The target is a bacterial methylmalonyl-CoA epimerase.

Target sequence: MIKKIAHIAIAVNSVAEAAGFYAQQLGLKLTGKETVPHRKVTVGFIQLGETKIELVQPDAPDAPVARFLAERGPGLHHICFEVDDIEAEFQRLKDAGVRIVDPAPQPGADGTKAFFIHPKATGGVLIELSQKVQVLP

Starting binder, a nanobody (both chains numbered sequentially): EVQLVESGGGLVQTGGSLRLSCTASGSASNLFAAGWYRQVPGTQYELVAGIIAKSRKVYEDSVKGRFTISRDNAKNTLYLQMNSLKPEDTGMYYCAGLQRKKDDASWGQGTQVTVSS

All structures and binding outcomes here are computed predictions, not experimental measurements.

The first trial makes the replacement Val58Gln in the binder's CDR2, after which the binder is predicted to hold the target about as tightly as its parent, the starting design. Valine only grazes the target's Asp59, whereas glutamine lies against it and forms a hydrogen bond. The new bond brings no evident gain, perhaps because these polar groups are equally well served by water. Valine stays.

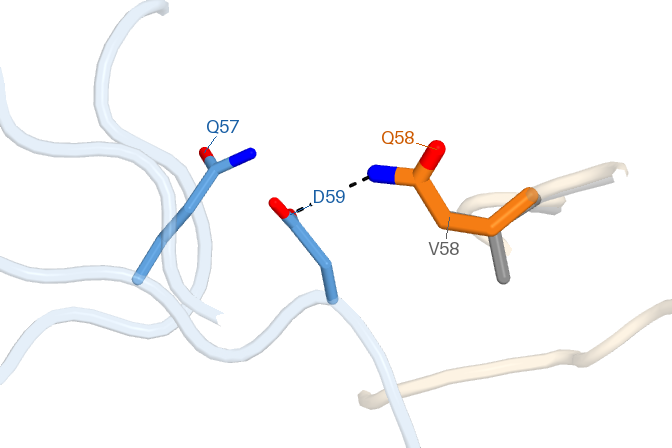
Val58Gln beside the target's Gln57 and Asp59, with the old side chain in gray, the new one in orange and target residues in blue. In every panel, a dashed line is a polar contact in that particular model; the text goes by what most predictions agree on, which may be fewer bonds.

With Asp103Thr in CDR3, the binder likely ranks above the parent in affinity. Both residues make a backbone hydrogen bond with the target's Arg67, and threonine actually gives up the packing that aspartate has against it. These contacts do not explain the gain, though shedding a negative charge near the target's Glu71 may help. This variant becomes the parent.

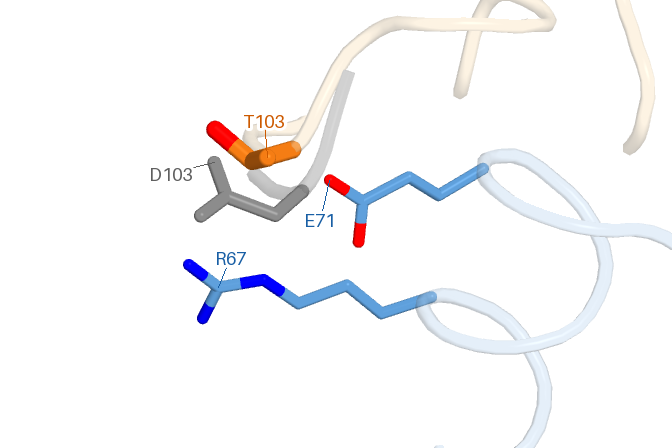
Asp103Thr with the target's Arg67 and Glu71.

The binder bearing Arg56Gln in CDR2 is predicted to underperform the parent by a wide margin. Arginine hydrogen-bonds to the backbone of the target's Asn13 and Pro58, rests against Gln57 and forms a salt bridge with Asp59. With glutamine, the binder cannot be placed reliably on the target. A shorter, neutral side chain presumably cannot tie these loop and strand residues together, and arginine is kept.

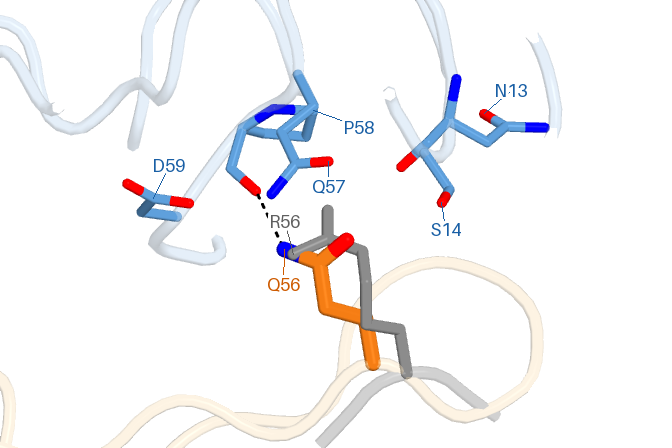
Arg56Gln with the target's Asn13, Gln57, Pro58 and Asp59.

Predicted engagement of the target persists essentially unchanged with Arg100Lys in CDR3. Either side chain merely brushes the target's Ala70, so exchanging one long cation for another has little to disturb. The parent stands.

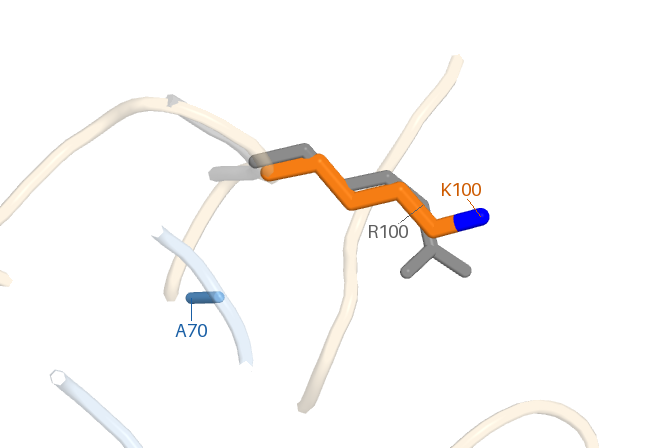
Arg100Lys near the target's Ala70.

After Arg56Leu, the binder is expected to hold the target far more loosely than the parent does. No dependable bound arrangement emerges. Leucine offers neither a charge for the target's Asp59 nor side-chain donors for the backbone of Asn13 and Pro58, which suggests that nonpolar bulk cannot stand in for arginine's polar network. The replacement is dropped.

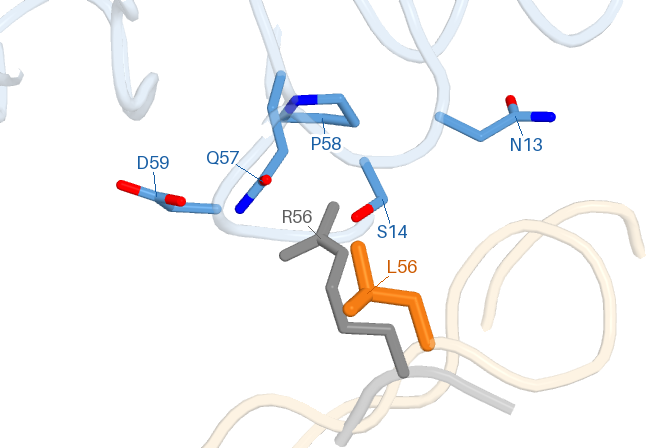
Arg56Leu with the target's Asn13, Gln57, Pro58 and Asp59.

With Leu98Lys in CDR3, the binder likely ranks far below the parent in affinity. Leucine sits against the target's Ala66 and Ala70, whose methyl groups form a nonpolar patch on one face of a helix. The lysine variant has no trustworthy modelled complex. Bringing a charge onto this patch, close to the target's positive Arg67, is a plausible cause. Leucine remains.

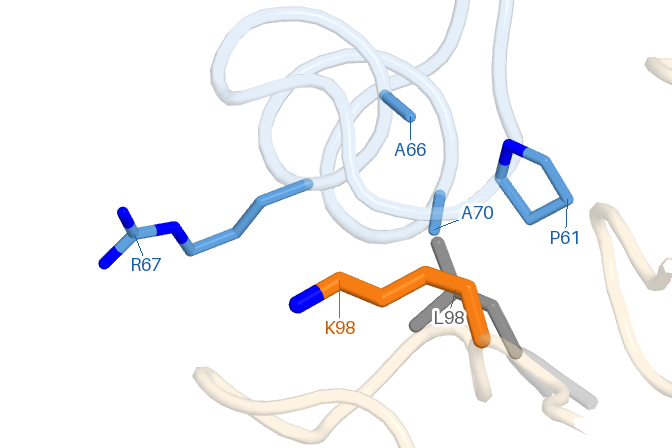
Leu98Lys with the target's Ala66, Arg67 and Ala70.

The binder bearing both Phe32Leu in CDR1 and Leu98Met in CDR3 is predicted to fall far short of the parent. In the parent, Phe32 covers the target's Ala66, Leu69 and Ala70, and Leu98 meets the same alanines. After the double replacement, the binder's position on the target is uncertain. Both new residues are hydrophobic, so the helix appears to demand a particular shape as well, although the loss cannot be assigned to either one. Neither is kept.

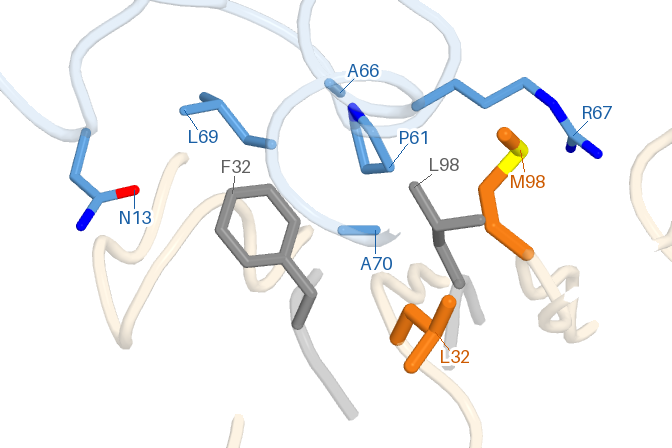
Phe32Leu and Leu98Met with the target's Ala66, Arg67, Leu69 and Ala70.

Computed engagement of the target stays much the same with Asp104Ser in CDR3. Aspartate is only in marginal contact with the target's Arg67 in this parent, and serine has no lasting contact at all. The opposite charges seem to contribute little at this stage. The parent is unchanged.

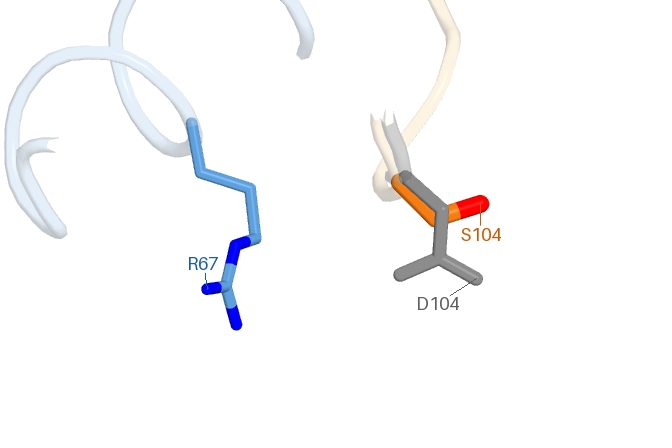
Asp104Ser near the target's Arg67.

After Lys101Gly in CDR3, the binder is modelled as holding the target about as tightly as the parent. The hydrogen bond to the target's Ala70 runs from backbone to backbone, and glycine preserves it. This probably explains why the whole side chain can go without evident cost. With nothing gained, lysine stays.

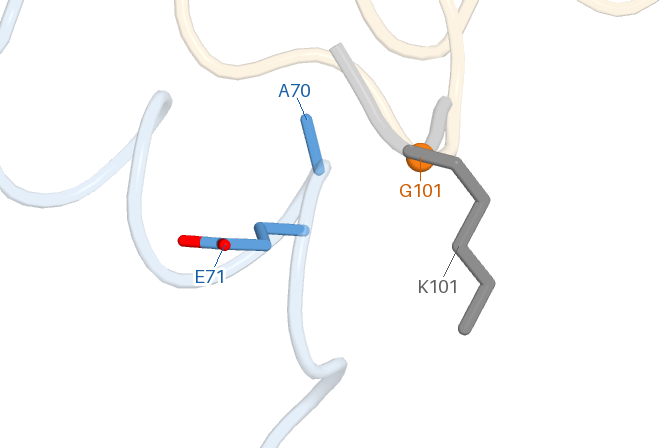
Lys101Gly with the target's Ala70 and Glu71.

With Leu31Phe and Phe32Tyr together in CDR1, the binder likely ranks above the parent in affinity. Position 31 has no persistent contact with the target as either residue. Tyr32 keeps the ring contacts with the target's Ala66, Leu69 and Ala70, and adds packing and a hydrogen bond to Asn13. Tyrosine suits a site where a nonpolar helix face borders a polar loop residue, but an indirect effect of Phe31 cannot be excluded. Both replacements pass into the new parent.

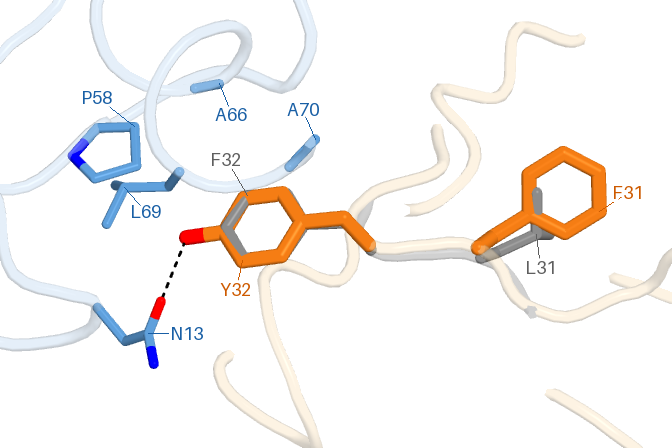
Leu31Phe and Phe32Tyr with the target's Asn13, Ala66, Leu69 and Ala70.

The binder bearing Arg56Lys and Val58Pro in CDR2 is predicted to underperform the parent. Lysine retains the hydrogen bonds to the backbone of the target's Asn13 and Pro58, but loses the salt bridge with Asp59 and the contact with Gln57. Proline, like valine, only skims Asp59, while the binder's Ile52 gains a contact with the target's Pro61. Lysine's single amino group seems unable to serve as many partners as arginine's broad guanidinium, though proline's constraint on the backbone may share in the loss. The pair is discarded.

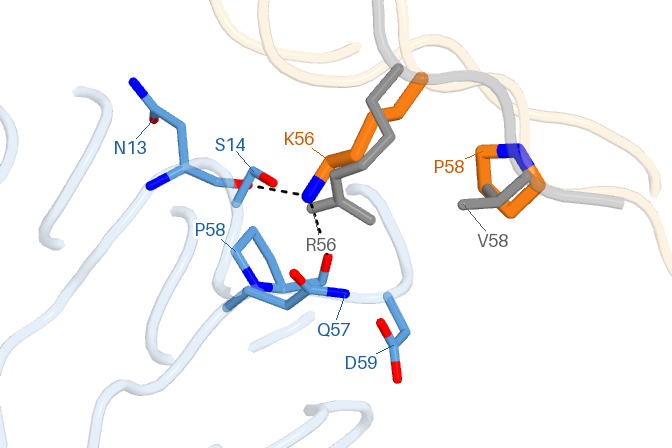
Arg56Lys and Val58Pro with the target's Asn13, Gln57, Pro58 and Asp59.

Predicted engagement of the target intensifies with Ala105Val in CDR3. Alanine makes no sustained contact, whereas the larger valine reaches the target's Asp62, a loop residue already held by the binder's framework Tyr37. The added methyl groups probably fill spare room at the interface. This variant is the new parent.

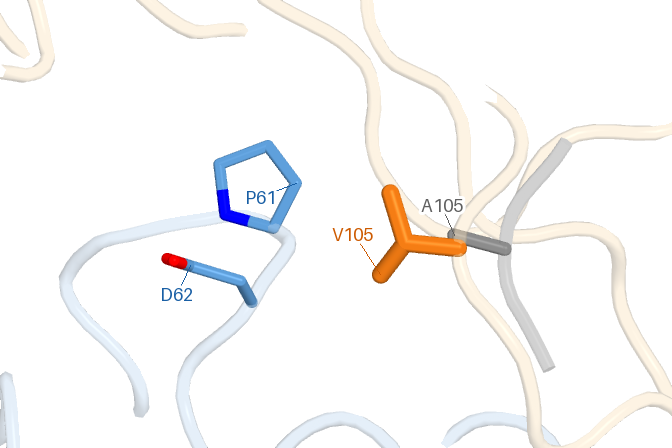
Ala105Val with the target's Pro61 and Asp62.

After Ala34Gly in CDR1, the binder is expected to hold the target about as tightly as the parent. Both residues lie at the fringe of the target's Pro61, so the lost methyl group apparently contributes little. Alanine is retained.

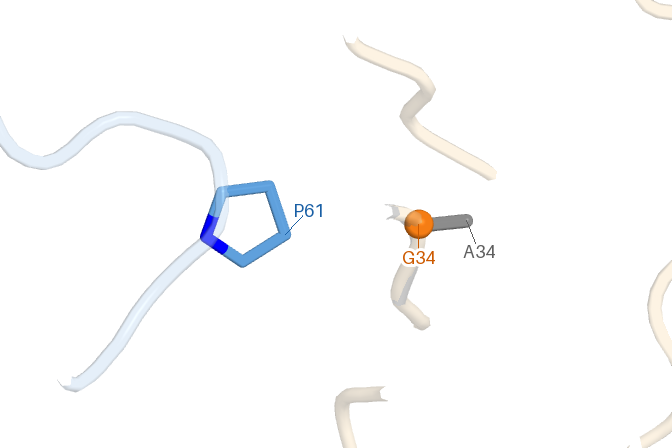
Ala34Gly near the target's Pro61.

With Tyr32Ile, the binder likely ranks below the parent in affinity. Isoleucine still meets the target's Leu69 and Ala70, but loses Ala66 and all contact with Asn13, including the hydrogen bond. A short, branched side chain appears unable to cover the helix as a ring does, and it has no hydroxyl for the loop. Tyrosine stays.

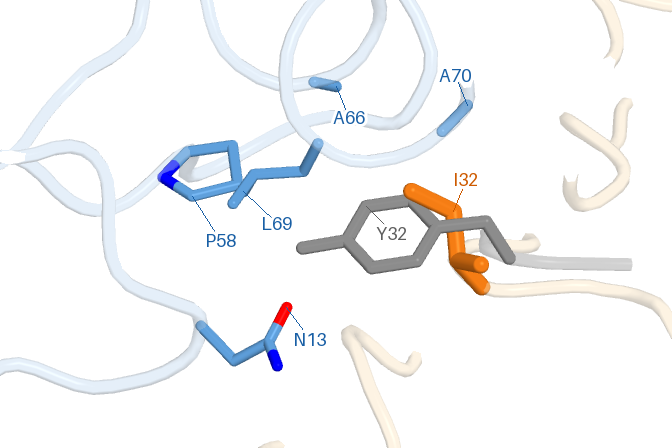
Tyr32Ile with the target's Asn13, Ala66, Leu69 and Ala70.

The binder bearing Lys102Arg in CDR3 is predicted to perform like the parent. Both residues make only glancing contact with the target's Arg67, Ala70 and Glu71, and the charge is conserved. The replacement is not adopted.

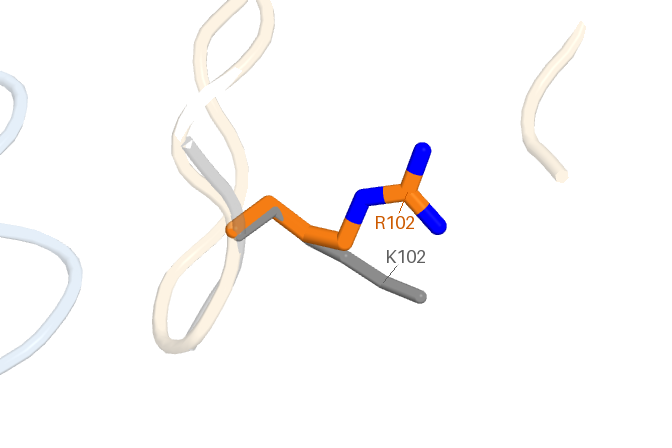
Lys102Arg, with no target residue close enough to be drawn.

The best design overall carries Leu31Phe, Phe32Tyr, Asp103Thr and Ala105Val, and is predicted to bind far better than the starting nanobody. In its confidently modelled interface, Thr103 also lies against the target's Glu71, and Asp104 forms a salt bridge with the target's Arg67.

Final sequence: EVQLVESGGGLVQTGGSLRLSCTASGSASNFYAAGWYRQVPGTQYELVAGIIAKSRKVYEDSVKGRFTISRDNAKNTLYLQMNSLKPEDTGMYYCAGLQRKKTDVSWGQGTQVTVSS

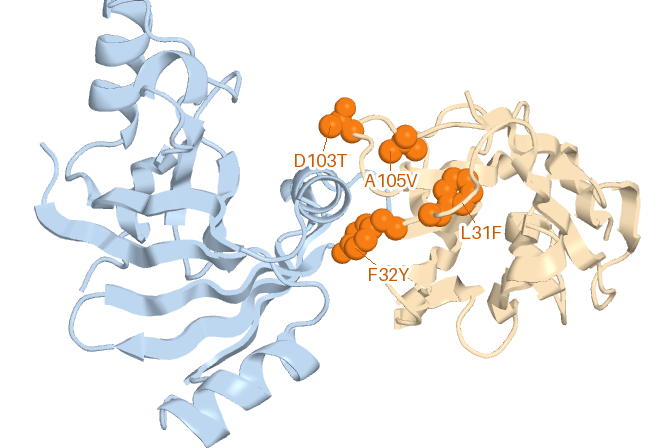
The whole final complex, with the target in pale blue, the binder in pale orange and the side chains that differ from the start as orange spheres.

Against this target, the predictions favor a binder that pairs a polar anchor with closely fitted nonpolar contacts. The anchor is arginine at binder position 56, which joins the target's Asp59 to the backbone of Asn13 and Pro58. The target's helix face at Ala66, Leu69 and Ala70 is best met by leucine at binder position 98 and an aromatic ring at 32, preferably tyrosine, which also reaches the target's Asn13 and was introduced alongside Phe31. In CDR3, threonine is favored over aspartate at 103, and valine over alanine at 105. The binder's Ala33, Tyr37, Leu47 and Ile52 line the target's stretch from Pro58 to Asp62, and its Ala53 meets Asn13, but these positions remain untested.

The predictions disfavor neutral substitutes for Arg56, a positive charge at 98 and an aliphatic side chain in place of the ring at 32. The pairs Arg56Lys with Val58Pro and Phe32Leu with Leu98Met also fare poorly, conservative as some of these changes look. The single replacements tried at binder positions 34, 58, 100, 101, 102 and 104, where the original contact is slight or runs through the backbone, leave predicted binding about the same.